# Minibinder design against a Cytophagales DUF3368 protein

Target, a DUF3368 domain-containing protein from Cytophagales: MVIIADTSCLIVLRKIGLLTLLRELYKTVTVTNIVANECKFLLPDWIEILPIQPSAFLSELQQKLDAGEATSIALANSLPECILIIDEAKGRSVAKELNISIIGTLGVLLKAKETGLVHSMSRLLNELRLKTDFRFSKEIERAILIKAGEL

Starting binder, 88 residues: GIKELKKALNAYLDSKAKDKEKFEVFNEKAIKFLREYKKKEKSKKEKITKEEYDLYWMLWDIYGILFPDKPVSQLNEETLKKIAEKLQ

Folding the sequences together gives this model.
Amino acid sequence: MVIIADTSCLIVLRKIGLLTLLRELYKTVTVTNIVANECKFLLPDWIEILPIQPSAFLSELQQKLDAGEATSIALANSLPECILIIDEAKGRSVAKELNISIIGTLGVLLKAKETGLVHSMSRLLNELRLKTDFRFSKEIERAILIKAGEL
Amino acid sequence: GIKELKKALNAYLDSKAKDKEKFEVFNEKAIKFLREYKKKEKSKKEKITKEEYDLYWMLWDIYGILFPDKPVSQLNEETLKKIAEKLQ
């Protein structure tokens, strides 16, 4: 099982000081060299960086998606078993069409709460609002808090 | 419409996602919305509005959060009916 991360999750987790959560949940995470460059900060050594090869398929994806998303989806599509961490709706739609298993940043945080790595989902959602540009609807917030047992 | 679906969703969430009758109302409206959404996806004459697009992806997240038994590879009438059966 390979865990592939798009840029958004890395930046968001870095901003709330929880990038190491990916290590605790998954041990290692894989990103493309394009995603690594988009992050604009040094990635820790437990994040594997893989170069992505040009292809007609990648070129096709890049017509719809930004480079980080396109390369992440191309990598995920080449693997027999993976989970792609991706938040942007167009990228998620393309991944769905390709039958790629996906999870968002909020799903990663909910998993961390369910496994006992974090204590309060409510606090994490507040940290997201205060420290990042990551936004979510009131309905999604309520559903997450209900599932986390905090409503 | 979209307003009625959101109202049904919020009524279900007000019950902390525990009221089975409110789930059934929400789920039936979600199925109807997905049916119309799929028709528009296939149509060259009608475009999916931003509001419809945003609602589709909110539903994806809501069902994934509340019913995580399997990763949702498809959000459609069949999968939503299976979720309803499990809650019986």

The site spanned two helical stretches of the target. One offered I140, A143, I144 and I146 as a nonpolar surface, bordered by E139, R142 and K147. The other ran from A89 through R92 and S93 to K96. In the starting model, binder helix 1 lay along E139 and R142, while helix 3 bridged both stretches.

All structures and binding effects described here were computed, and none was measured. Edits refer to binder residues, and each variant was compared with the incumbent, the best design up to that point.

## 1. I65L/L66Y

I65L/L66Y came out behind the starting design in the prediction. At the end of helix 3, I65 had rested against target A143, I144 and K147, whereas leucine touched L110 and I144. Y66 kept the contact with A143, added a hydrogen bond to its backbone and reached K147. Meanwhile, binder N10 and L13 lost hold of target E139. The bulkier pair may have shifted the binder at the expense of helix 1, and both edits were dropped.

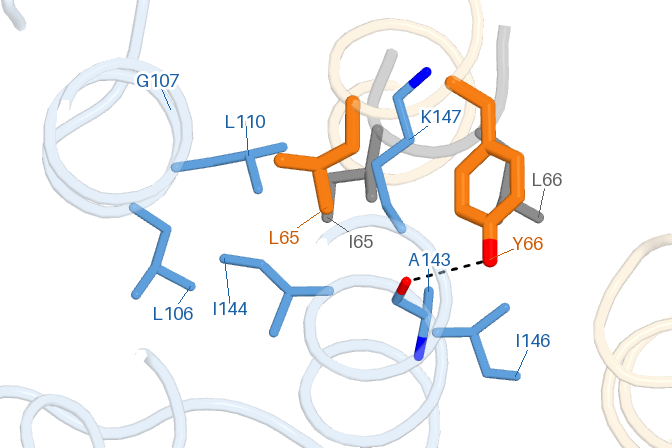
I65L/L66Y near target L110, A143, I144 and K147, with old side chains in gray, new ones in orange and target residues in blue. Dashes in these pictures mark polar contacts in a single prediction; the discussion ignores those that don't recur across predictions.

## 2. L13F/I62M

L13F/I62M was predicted to be deleterious and was not kept. In helix 1, F13 retained the leucine's contacts with target R142, A143 and I146 but lost E139. In helix 3, M62 added A143 to the isoleucine's partners, E139 and I140. Binder N10 also let go of E139, and L66 of A143. These nonpolar replacements may have fitted the space less well, though their effects could not be separated.

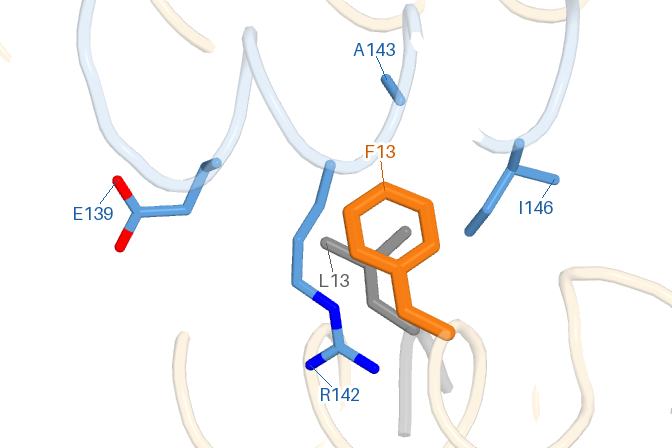
L13F beside target E139, R142, A143 and I146.

## 3. Y56R/Q74E

The prediction for Y56R/Q74E was about level with the incumbent, which stayed. Y56 in helix 3 had hydrogen-bonded to target K96, while arginine, carrying the same charge as lysine, found no lasting partner. Loop position 74 made no consistent contact as either glutamine or glutamate. The tyrosine's hydrogen bond therefore appeared dispensable.

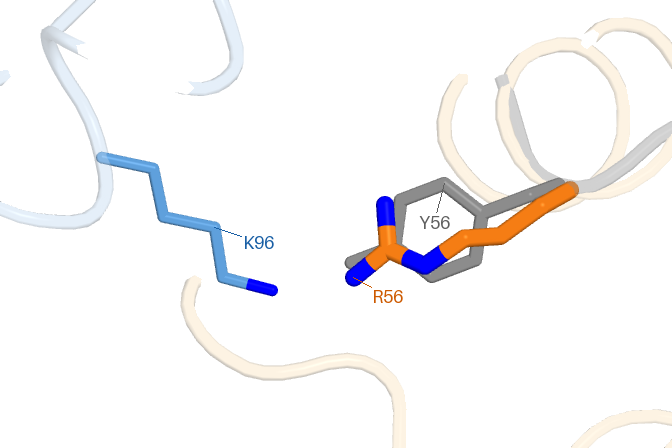
Y56R and target K96.

## 4. Y56H/M58V

Y56H/M58V was predicted to be neutral and was not adopted. Histidine also gave up the bond to target K96, although neighboring binder W57 now leaned against that lysine. Further along helix 3, the shorter V58 kept the methionine's contact with target I140 but no longer reached E139. A small nonpolar side chain seemed sufficient there.

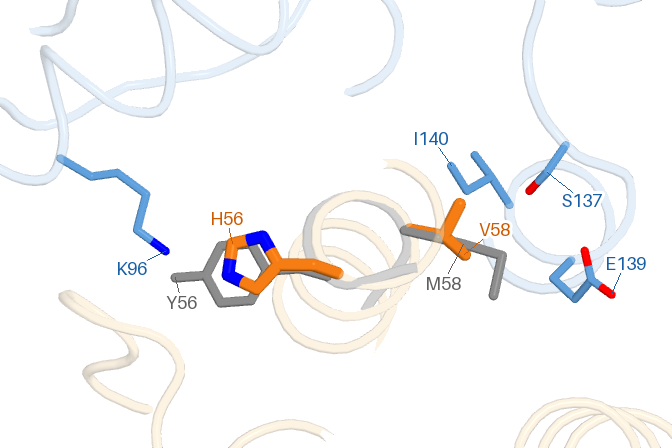
M58V and Y56H with target K96, S137, E139 and I140.

## 5. K16N/K50E

K16N/K50E made no appreciable difference to the prediction, so the starting design remained. In the loop after helix 1, K16 had touched target L151, whereas N16 hydrogen-bonded to R142. Binder N10 lost its own bond to that arginine, suggesting an exchange of partners with little net benefit. Position 50 in helix 3 stayed clear of the target with either charge.

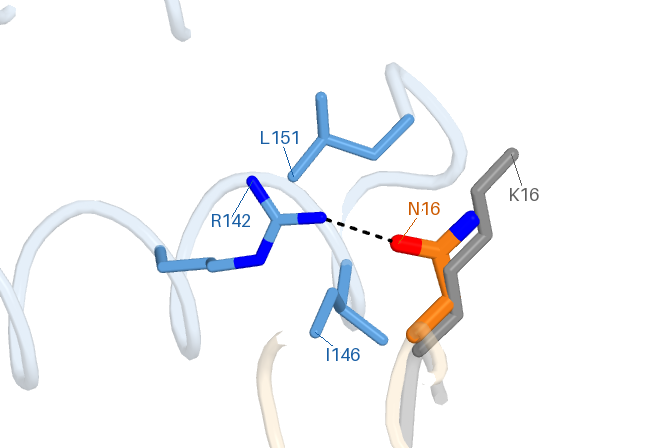
K16N near target R142, I146 and L151.

## 6. L9H/W60Y

L9H/W60Y scored far below the incumbent and was discarded. L9 in helix 1 had lain against target E139, and W60 in helix 3 against K96. The variant could not be placed reliably on the target, so its contacts offered no explanation. Both edits reduced nonpolar surface, which may have mattered for the interface or for the binder's own fold.

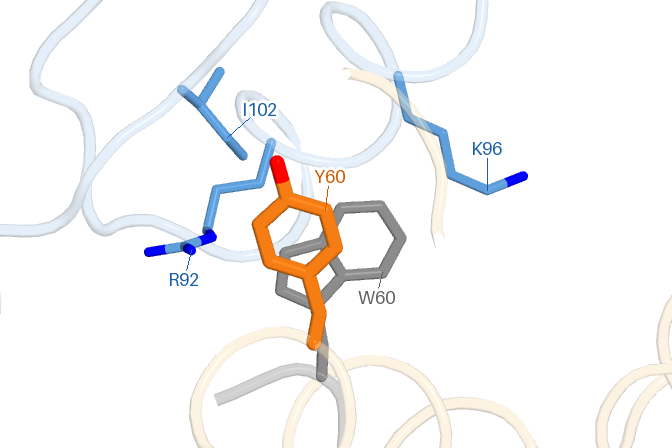
W60Y with target R92, K96 and I102.

## 7. L13F/L66D

L13F/L66D brought a large predicted loss and was also rejected. Both leucines had touched target A143, and the variant had no dependable binding geometry. Because F13 had still allowed a defined interface in variant 2, suspicion fell on D66. A carboxylate against an alanine methyl group would be costly to strip of water, though this edit was never tested alone.

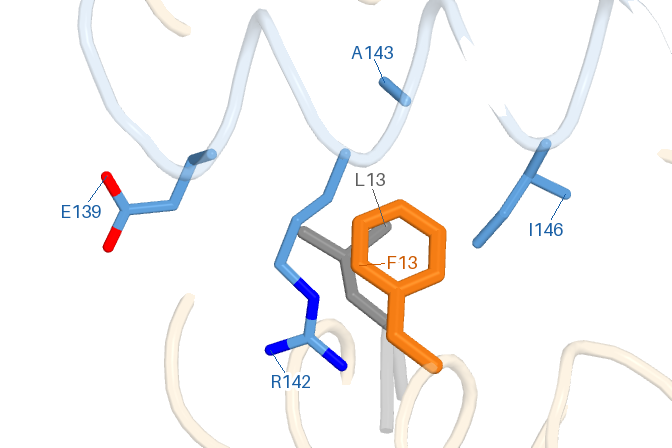
L13F among target E139, R142, A143 and I146.

## 8. E36K/M58E

E36K/M58E came out ahead in the prediction and became the incumbent. E58 preserved the methionine's contact with target I140 and added a hydrogen bond to S137, despite sitting near the negative charge of E139. Position 36 in helix 2 had no regular target partner before or after.

Contacts also changed across the site. Binder E41 formed a salt bridge with target K96, Y56 settled against that lysine as W60 left it, and W57 hydrogen-bonded to S93. The gain could have come from either edit or from this broader reseating.

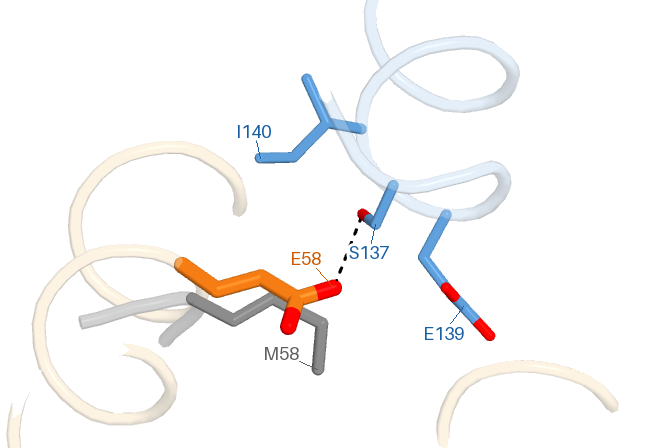
M58E beside target S137, E139 and I140.

## 9. N10F/Y56M

N10F/Y56M was predicted to be severely damaging, leaving the incumbent in place. N10 in helix 1 had hydrogen-bonded to both target E139 and R142. Phenylalanine could not make those bonds and only grazed E139. M56 lost the tyrosine's contact with K96, and the bonds from binder E41 to K96 and W57 to S93 disappeared. Since position 56 had accepted substitutions earlier, albeit in the starting design, N10F was the likelier cause.

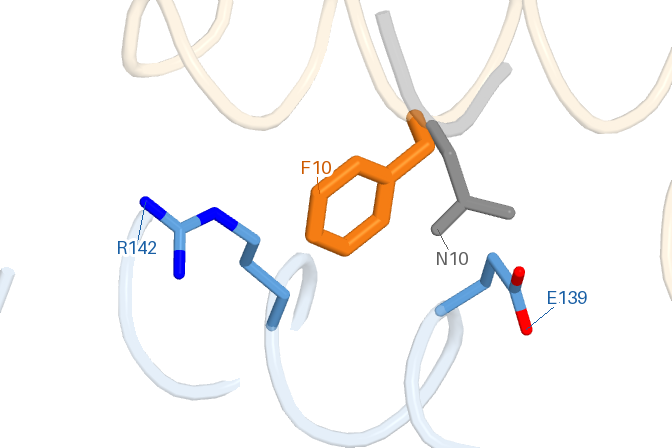
N10F facing target E139 and R142.

## 10. E58M/Q74P

E58M/Q74P scored below the incumbent and was dropped. Restoring methionine kept the contact with target I140 and removed the charge near E139, but forfeited the bond to S137. Loop residue Q74, which by now touched target K96, lost that contact as proline. Binder W57 also lost its bond to S93. Proline's restricted backbone may have contributed, so the result did not establish a need for glutamate at 58.

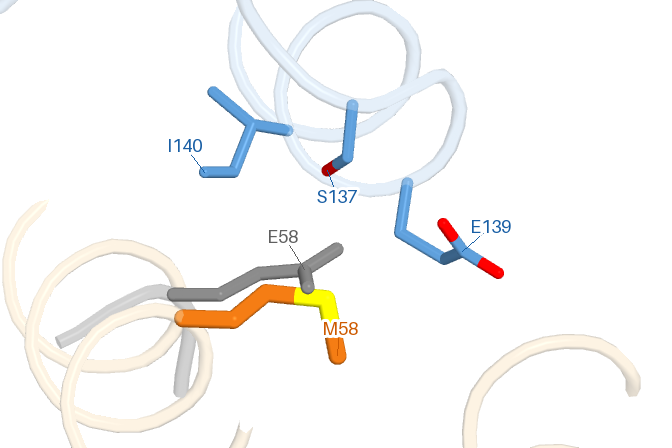
E58M with target S137, E139 and I140.

## 11. N10M/E41R

The prediction put N10M/E41R far behind, and neither edit was retained. M10 lay against target K138, E139 and R142 without the asparagine's hydrogen bonds. In helix 2, the charge reversal exchanged a salt bridge to target K96 for one to E97, while binder W57 lost its hold on S93 and I102. With both sides of the interface disturbed, either edit could have been responsible.

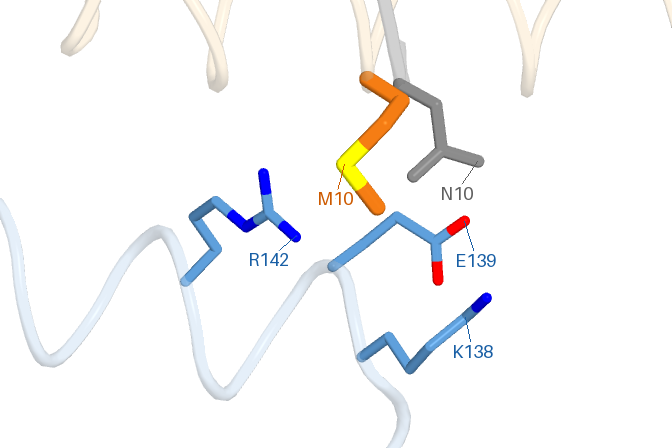
N10M near target K138, E139 and R142.

## 12. N10W/Y56D

N10W/Y56D was predicted to be strongly deleterious and was set aside. Tryptophan covered target K138, E139 and R142, again without the original hydrogen bonds. D56 made no persistent contact with K96 despite their opposite charges, and binder E41 lost its salt bridge there. Every replacement of N10 had now accompanied a large predicted loss, suggesting that nonpolar bulk could not substitute for a small amide between charged residues.

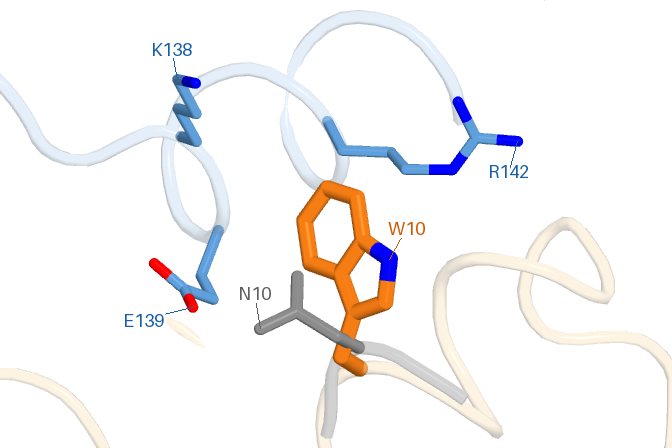
N10W against target K138, E139 and R142.

## 13. Y53L/N76D

Y53L/N76D was a predicted gain, and both edits were carried forward. Early in helix 3, Y53 had touched target A89 and S93, while leucine touched only A89. Loop position 76 remained off the target. A compact aliphatic group may suit the alanine surface, or D76 may have acted indirectly, but the contacts did not explain the improvement.

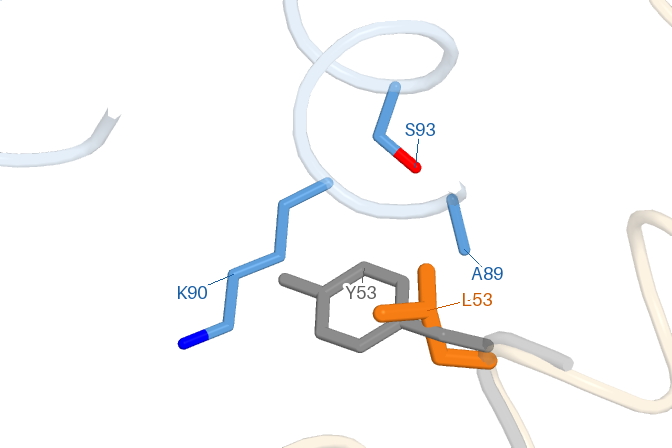
Y53L near target A89, K90 and S93.

## 14. L9Y/D61F

L9Y/D61F fell far behind the new incumbent in the prediction and was not kept. Y9 touched target E139 much as leucine had. In the middle of helix 3, F61 gave up the aspartate's salt bridge with R92 and lay against L106, I140 and I144. Binder W60 also lost R92, and I62 lost I140. The added nonpolar contact apparently did not repay the missing charge pair, although Y9 may have shared the blame.

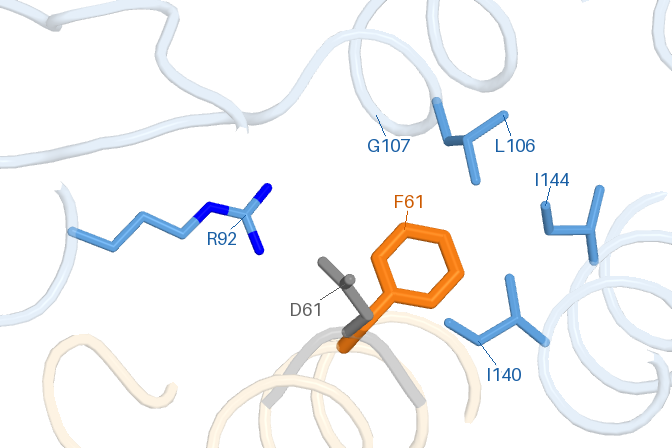
D61F among target R92, L106, I140 and I144.

## 15. L53Y/W57Q

L53Y/W57Q was predicted to be highly damaging, and the incumbent stood. W57 in helix 3 had spread across target A89, R92, S93, K96 and I102, hydrogen-bonding to S93 and the A89 backbone. Glutamine merely brushed this patch, and the restored Y53 made only faint contact. Because earlier incumbents had carried Y53, loss of the broad indole ring probably accounted for most of the drop.

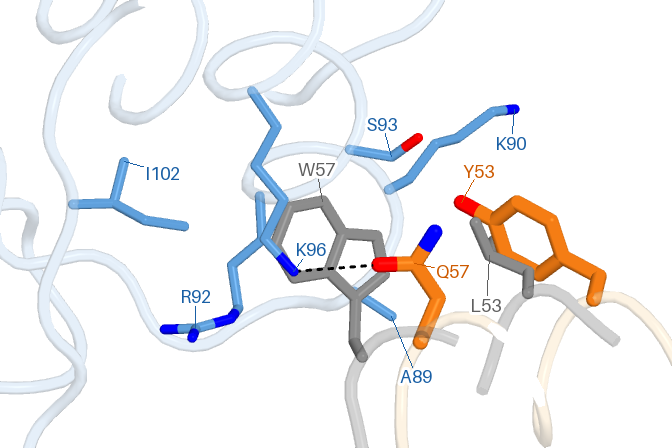
W57Q and L53Y with target A89, K90, R92, S93, K96 and I102.

## 16. E58I/Q74S

E58I/Q74S was predicted to be tolerated, with no clear change, and did not replace the incumbent. I58 touched target S137 and I140, giving up both the hydrogen bond and the unfavorable charge near E139. S74 maintained the loop's contact with K96. The lost bond and relieved repulsion may have offset each other, and glutamate did not appear essential.

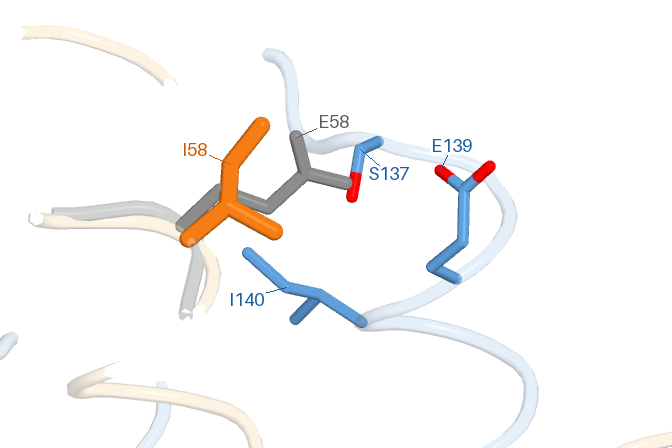
E58I beside target S137, E139 and I140.

## The resulting design

The best design was variant 13, carrying E36K/M58E/Y53L/N76D. It scored far above the start, and its interface was predicted with confidence.

Final sequence: GIKELKKALNAYLDSKAKDKEKFEVFNEKAIKFLRKYKKKEKSKKEKITKEELDLYWELWDIYGILFPDKPVSQLDEETLKKIAEKLQ

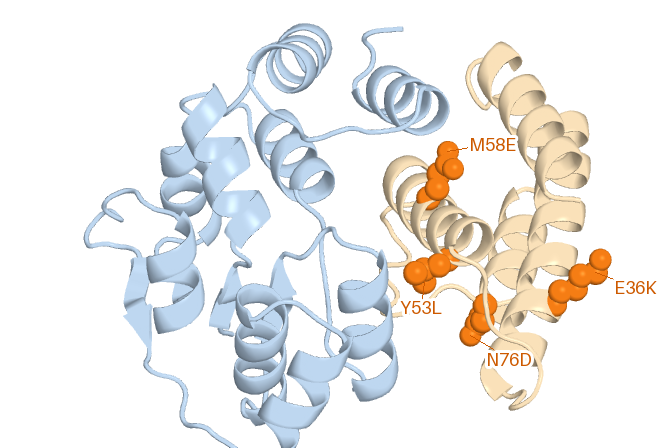
The whole final complex, with the target in pale blue, the binder in pale orange and side chains that differ from the start as orange spheres.

## What the predictions favor

Edits always came in pairs, so these preferences are inferences. The predictions favored a small hydrogen-bonding side chain at binder position 10, with asparagine engaging target E139 and R142. They also favored tryptophan at 57, covering the patch from A89 to I102, and aspartate at 61, paired with R92. Salt bridges from binder K6 to E139, D14 to R142 and E41 to K96 completed the modelled polar rim.

Between these anchors, aliphatic L13, I62, I65 and L66 suited the target surface around I140 and A143. L9 and W60 were worth preserving, and leucine suited position 53. Position 58 accepted glutamate or a branched nonpolar residue against I140, and there appeared to be latitude at 16, 50 and 56.

The changes to avoid were nonpolar bulk at 10, loss of the ring at 57 or the acid at 61, and a charge at 66. Larger rings at 13 and 66, arginine at 41 and proline at 74 also accompanied predicted losses.